A tyrosine on an exposed β-strand marks the middle of the site considered here, with a leucine-rich helix and a proline-containing loop nearby and a second helix across the strand. The target is an Actinoplanes protein annotated as TLP18.3, Psb32 and MOLO-1 founding protein of phosphatase, and its partner is a 67-residue minibinder. Every structure and binding outcome described here comes from computation rather than experiment.

The target sequence is: MTVGDVTPLEQPVDSPFSTRQLLRLDEALRVADRVTGLNFSIYLGPLEDPSRESAEKLHAQTRDPRRAVLIAVSPEQRKLEIITGSDARKRISDRDAKLAGLSMAASFGGGDLAGGLMIGIDQLASHAGRA

The starting binder is: MEELEEFEAEDFDEEGFRRIKAKFDKSKFKEALEELERFLREADRFIIFVYEKGGNVFIYFYFFRRR

Modelled complex:
Amino acid sequence: MTVGDVTPLEQPVDSPFSTRQLLRLDEALRVADRVTGLNFSIYLGPLEDPSRESAEKLHAQTRDPRRAVLIAVSPEQRKLEIITGSDARKRISDRDAKLAGLSMAASFGGGDLAGGLMIGIDQLASHAGRA
Amino acid sequence: MEELEEFEAEDFDEEGFRRIKAKFDKSKFKEALEELERFLREADRFIIFVYEKGGNVFIYFYFFRRR
Repeated sequence: MTVGDVTPLEQPVDSPFSTRQLLRLDEALRVADRVTGLNFSIYLGPLEDPSRESAEKLHAQTRDPRRAVLIAVSPEQRKLEIITGSDARKRISDRDAKLAGLSMAASFGGGDLAGGLMIGIDQLASHAGRA
Repeated sequence: MEELEEFEAEDFDEEGFRRIKAKFDKSKFKEALEELERFLREADRFIIFVYEKGGNVFIYFYFFRRR
């Protein structure tokens, strides 16, 4: 009997989020996009230093960077970057993004990644207002 | 050093929410993100989750098709 056969798919595969949490995050992103006319997305994982530049590289690869808002989080490195495209930053100031980031970081520090992300999405969308 | 191993796509629900799962040697993390570039350009919104386990990097790309 062979033990430890995990190919070709890594199973079980662990995500920090349950399927229900992923669906709720997607709903939050979808609602924010619909209300604001912007495109909200999430990256959760390692960010090479400088983390701002790494997050900016990811943001630049999105379908419509001008309208894109990327929330990039590395909980293990304690890093959070919010990257707004040129059109998005007309609606969400750097100050607004920083305030939303502080709110998210507080929730992340309490161990609530999904909740923190949903709070951040809501605050950023609120600052952006309706399209 | 291992090369790019595999990508799998899996639908989560009827709304077109899809998951791509990939596993890479940790030394190939930058190359892995570059190979996912096409998917970033096709999605209106996404969630990317990356973590390291056992010397490998696992990437989960959750996105919706526009149609």

In the starting model, the binder's third strand pairs with the target strand, using Phe46, Ile48 and Val50 to form backbone hydrogen bonds with target Ile42 and Leu44, either side of the central Tyr43. The binder's helix lies against target Gln61, while its second and fourth strands face the target helix bearing Leu22 and Asp26. Each mutant is compared with the parent sequence, meaning the best design at that point.

If Glu34Asp, Leu40Glu and Phe46Tyr are applied to the binder, predicted binding goes down. The mutant cannot be placed reliably on the target. In the parent, Glu34 makes no lasting contact, Leu40 rests on target Gln61, and Phe46 sits among target Ser41, Thr62 and Leu70. Adding a charge and a hydroxyl to these packed positions may be costly, although their effects cannot be separated.

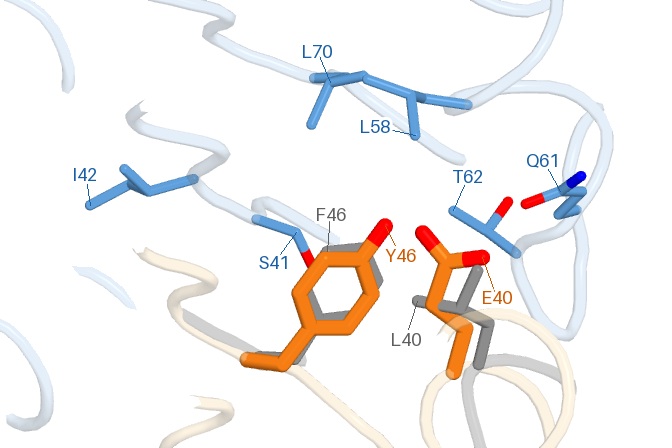
Phe46Tyr and Leu40Glu near target Ser41, Gln61, Thr62 and Leu70, with old side chains gray, new ones orange and target residues blue. Here and below, any dashes link polar atoms that lie close in one sampled model; the text counts only contacts that most of the models share.

The Phe49Tyr mutant, modelled against the target, shows essentially no change in affinity. Either ring lies against target Ser15, Pro16 and Leu44, so this third-strand position appears to accommodate a hydroxyl without profiting from it here. The parent sequence is retained.

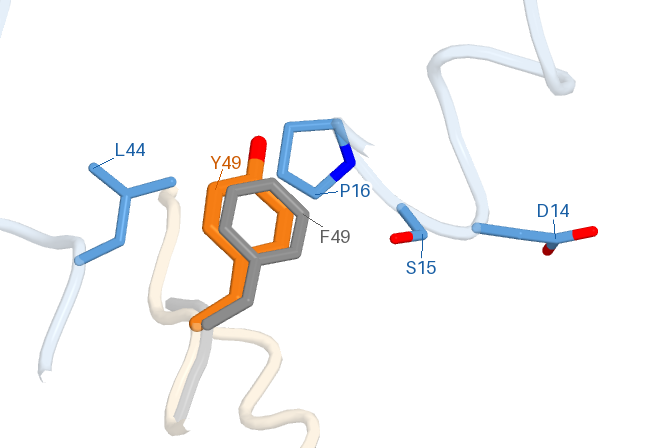
Phe49Tyr beside target Ser15, Pro16 and Leu44.

For Lys21Asp, Phe49Leu and Lys53Glu, computed affinity stays level with the parent sequence, and none is adopted. Leu49 keeps target Pro16 and Leu44 and exchanges Ser15 for Phe17 and Leu22, suggesting that an aliphatic group can also serve this patch. The two charge reversals fall at positions with little or no target contact.

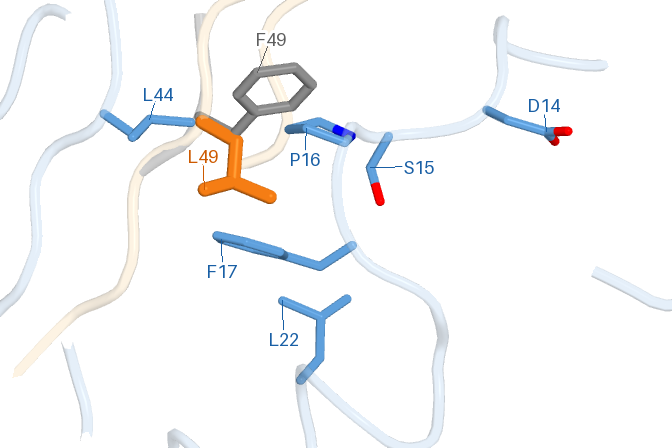
Phe49Leu among target Pro16, Phe17, Leu22 and Leu44.

With Glu8Ala, Glu42Gln and Arg45Pro, binding is expected to fall. No dependable complex emerges. Of the residues replaced, only Arg45, in the loop before the third strand, is substantially engaged, forming a salt bridge with target Asp26 and lying along Leu29 and Arg30. Proline would remove that side chain and constrain the loop, a plausible but unisolated cause.

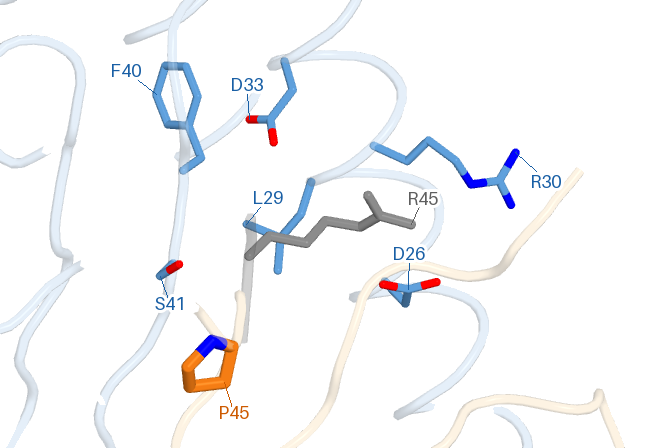
Arg45Pro, superimposed on the parent's pose, near target Asp26, Leu29 and Arg30.

The single mutant Arg45Lys shows a large loss in predicted affinity. It too lacks a reliable binding orientation, although the positive charge survives. Charge alone therefore seems insufficient: arginine's longer reach and flat guanidinium group, which can donate several hydrogen bonds, may better suit the target helix around Asp26.

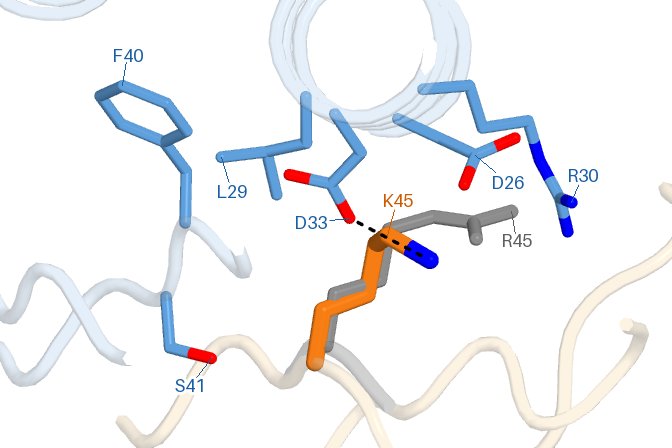
Arg45Lys near target Asp26, Leu29, Arg30 and Asp33.

The prediction for Asp44Arg, Ile48Ala and Phe49Tyr is an improvement over the parent sequence, and all three are carried forward. Loop residue 44 gives up a salt bridge with target Arg63 and instead touches Asn39, despite now placing like charges close together. Ala48 preserves the strand pairing and contact with target Tyr43, while Tyr49 packs as before. Elsewhere, binder Phe17 reaches target Leu22, binder Leu40 reaches target Leu58, and binder Arg66 leaves target Arg63. Since Phe49Tyr alone is neutral, the gain probably involves the other mutations.

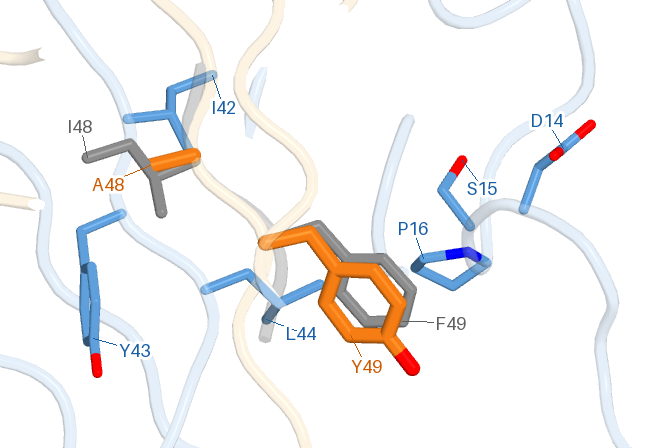
Phe49Tyr and Ile48Ala with target Pro16, Ile42, Tyr43 and Leu44.

If Phe46Leu is introduced, predicted binding drops sharply. Leucine maintains the backbone's hydrogen bonds to target Ser41 and Ile42 but loses the packing against Ser41, Thr62 and Leu70. Strand pairing thus appears inadequate without a large, flat side chain to fill this space, and new contacts from the binder's helix do not compensate.

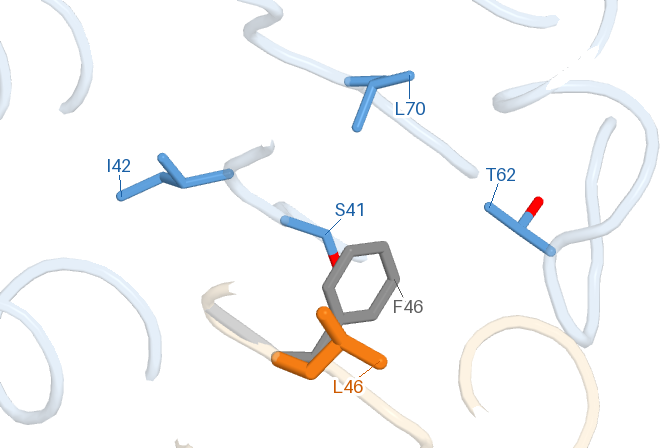
Phe46Leu among target Ser41, Ile42, Thr62 and Leu70.

Glu37Tyr, assessed against the target, gives a gain in computed affinity and joins the parent sequence. This helix position leans on target Gln61 both before and after. An aromatic ring may cover the glutamine more fully and cost less to desolvate than a carboxylate, but the contacts themselves do not explain the gain.

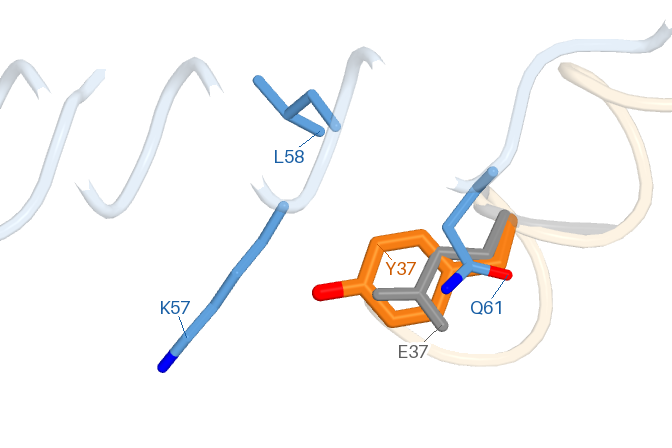
Glu37Tyr beside target Lys57, Leu58 and Gln61.

For Arg41Asn, Ala43Arg and Ala48Pro, modelled affinity declines steeply from the parent sequence. The complex is no longer well defined. Proline lacks an amide hydrogen, so at position 48 it probably disrupts the pairing with target Ile42 and Leu44. The other mutations could contribute, since binder Arg41 hydrogen-bonds to target Gln61 in the parent and the new arginine would lie near target Arg63.

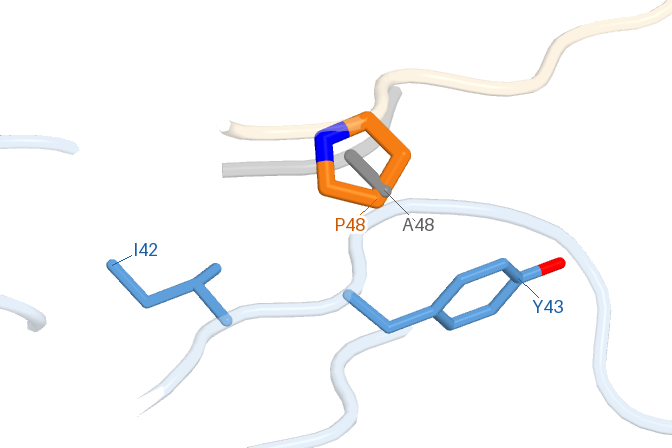
Ala48Pro opposite target Ile42 and Tyr43.

When Tyr49Phe and Val50Ile are combined, binding is predicted to weaken. In the current parent, the Tyr49 hydroxyl bonds to the backbone of target Val13; phenylalanine keeps the packing but loses that bond. Ile50 meets target Tyr43 and Pro46 just as valine does. Either the missing hydroxyl or the added bulk could be responsible.

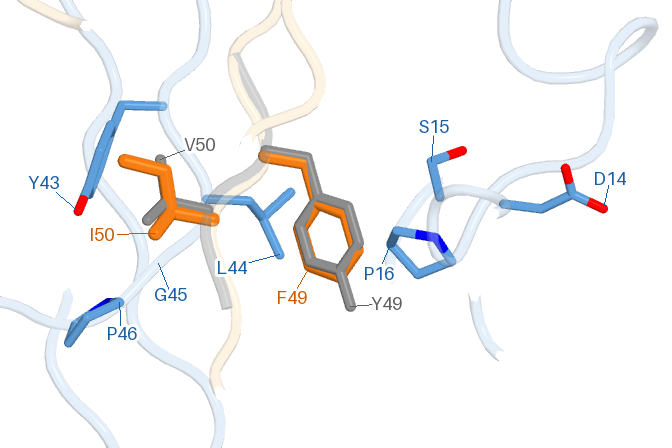
Tyr49Phe and Val50Ile with target Pro16, Tyr43, Leu44 and Pro46.

The mutant carrying Arg44Glu, Val50Lys and Tyr62Leu suffers a large loss in predicted affinity. Glu44 abandons target Asn39 and Arg63 and lies near the similarly charged Asp33. Lys50 retains valine's contacts but brings a charge against target Tyr43 and Pro46, while Leu62, on the fourth strand, still touches target Leu22. Repulsion and partial burial of a charge are both reasonable explanations.

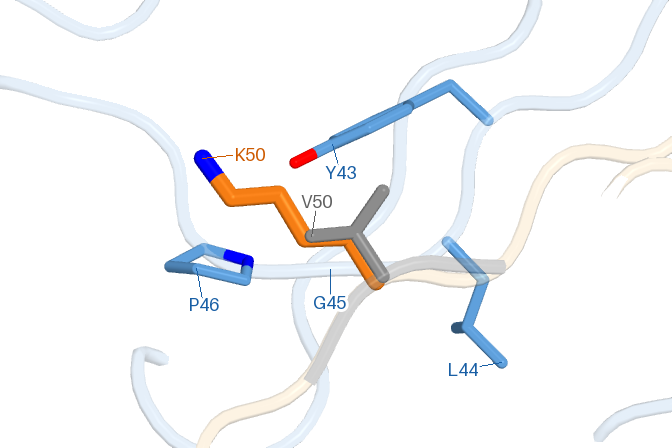
Val50Lys against target Tyr43, Leu44 and Pro46.

The affinity computed for Tyr51Leu is about that of the parent sequence, which is kept. Tyrosine, late in the third strand, covers target Val13 and Asp14, whereas leucine only grazes Val13. Contacts gained elsewhere, including binder Phe12 with target Thr19 and binder Glu52 with target Pro46, may offset the difference.

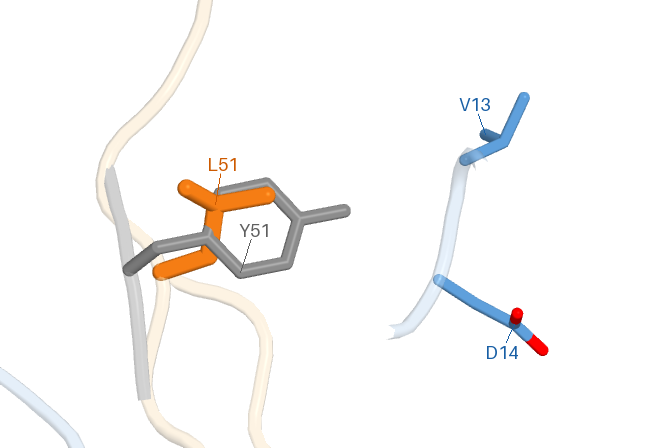
Tyr51Leu beside target Val13 and Asp14.

If Leu40Met is applied, predicted binding goes up, and the mutation is adopted. Methionine contacts the same target residues as leucine, Leu58 and Gln61, so no new partner accounts for the result. Its flexible, unbranched side chain may simply fit more closely between the binder and target helices.

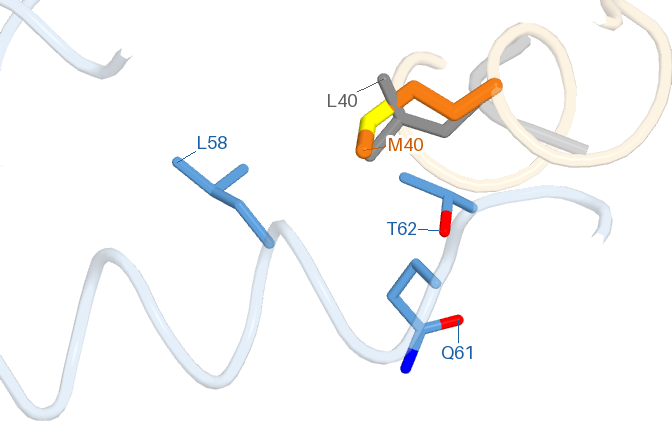
Leu40Met against target Leu58, Gln61 and Thr62.

Ala48Lys, Val50Thr and Lys53Arg, modelled together, produce a large loss in affinity. The strand hydrogen bonds persist, but the binder shifts on the target, and Arg53 loses the contact that lysine makes with target Val13. Positions 48 and 50 now both present polar groups to target Tyr43. As in the mutant containing Val50Lys, this suggests a preference for nonpolar neighbours there, without isolating it.

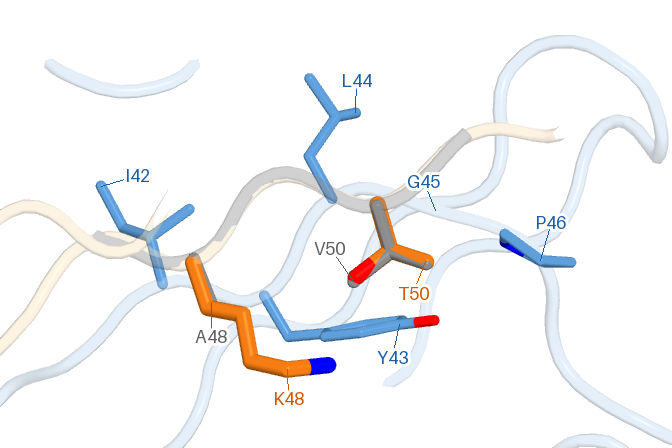
Val50Thr and Ala48Lys along target Ile42, Tyr43, Leu44 and Pro46.

For Tyr51Phe, the prediction shows no real departure from the parent sequence, so tyrosine stays. Phenylalanine forfeits a hydrogen bond to the backbone of target Val13 and only brushes that residue, while binder Glu15 and Phe17 pick up target Leu23. Together with Tyr51Leu, this implies that the tyrosine's contacts are replaceable.

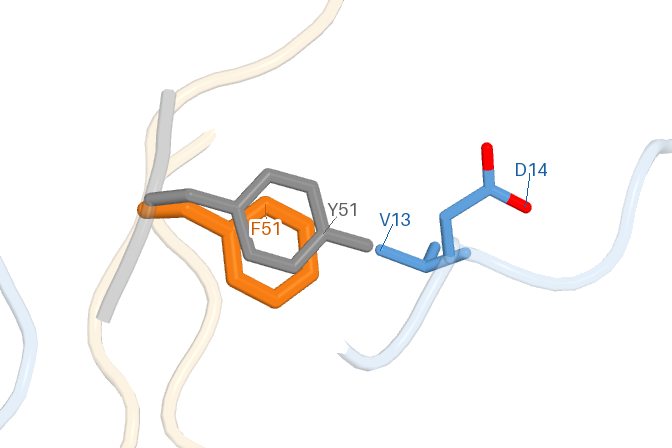
Tyr51Phe beside target Val13 and Asp14.

With Phe17Ile and Arg19Leu, binding is expected to rise, and both second-strand mutations are kept. Ile17 rests on target Asp26 rather than Leu22, which binder Phe12 now covers; position 19 has no persistent contact in either form. Binder Ile47 trades target Leu29 for target Phe17, and binder Tyr51 gains a hydrogen bond to target Asp14, although binder Arg45 loses its salt bridge with target Asp26. The benefit may come from this broad repacking and cannot be assigned to either mutation alone.

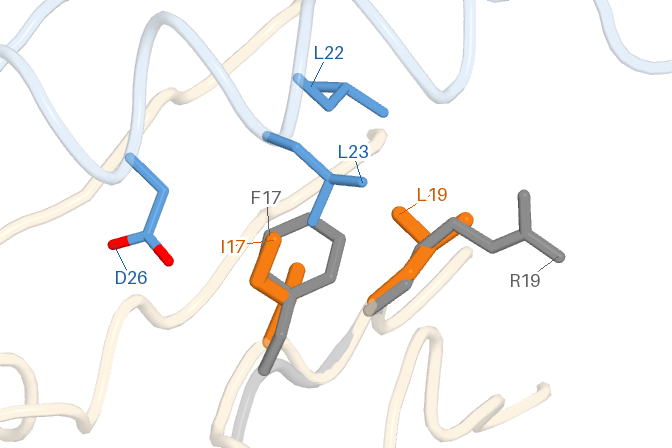
Phe17Ile and Arg19Leu near target Leu22, Leu23 and Asp26.

The best design overall carries Phe17Ile, Arg19Leu, Glu37Tyr, Leu40Met, Asp44Arg, Ile48Ala and Phe49Tyr. Its interface is modelled with confidence, and it is predicted to bind far better than the starting binder.

Its sequence is: MEELEEFEAEDFDEEGIRLIKAKFDKSKFKEALEELYRFMREARRFIAYVYEKGGNVFIYFYFFRRR

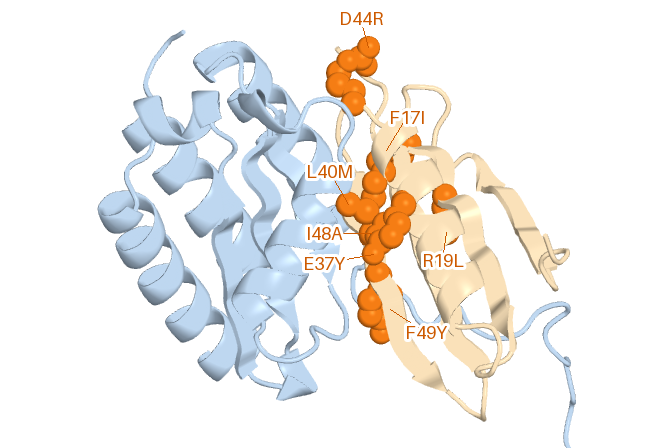
The final complex, with the target pale blue, the binder pale orange and side chains that differ from the start as orange spheres.

Taken together, the predictions favor a binder that pairs a strand with target Ile42 and Leu44 and packs nonpolar side chains on both faces of that strand. In the binder, this means phenylalanine at 46 against target Thr62 and Leu70, isoleucine at 47 toward target Leu25 (never varied), and compact nonpolar residues at 48 and 50 near target Tyr43. Position 49 needs a hydrophobic surface for target Pro16 and Leu44, with tyrosine possibly preferred in later designs, whereas 51 accepts tyrosine, phenylalanine or leucine.

Around this core, the models favor tyrosine at 37 and methionine at 40 against the target helix bearing Gln61, and arginine at 45, which pairs with target Asp26 at the start and Asp33 in the final design. The clearest changes to avoid are the seemingly conservative Phe46Leu and Arg45Lys. On the weaker evidence of combined mutations, the predictions also disfavor proline at 45 or 48, glutamate at 40 or 44, and charged or polar side chains at 48 and 50.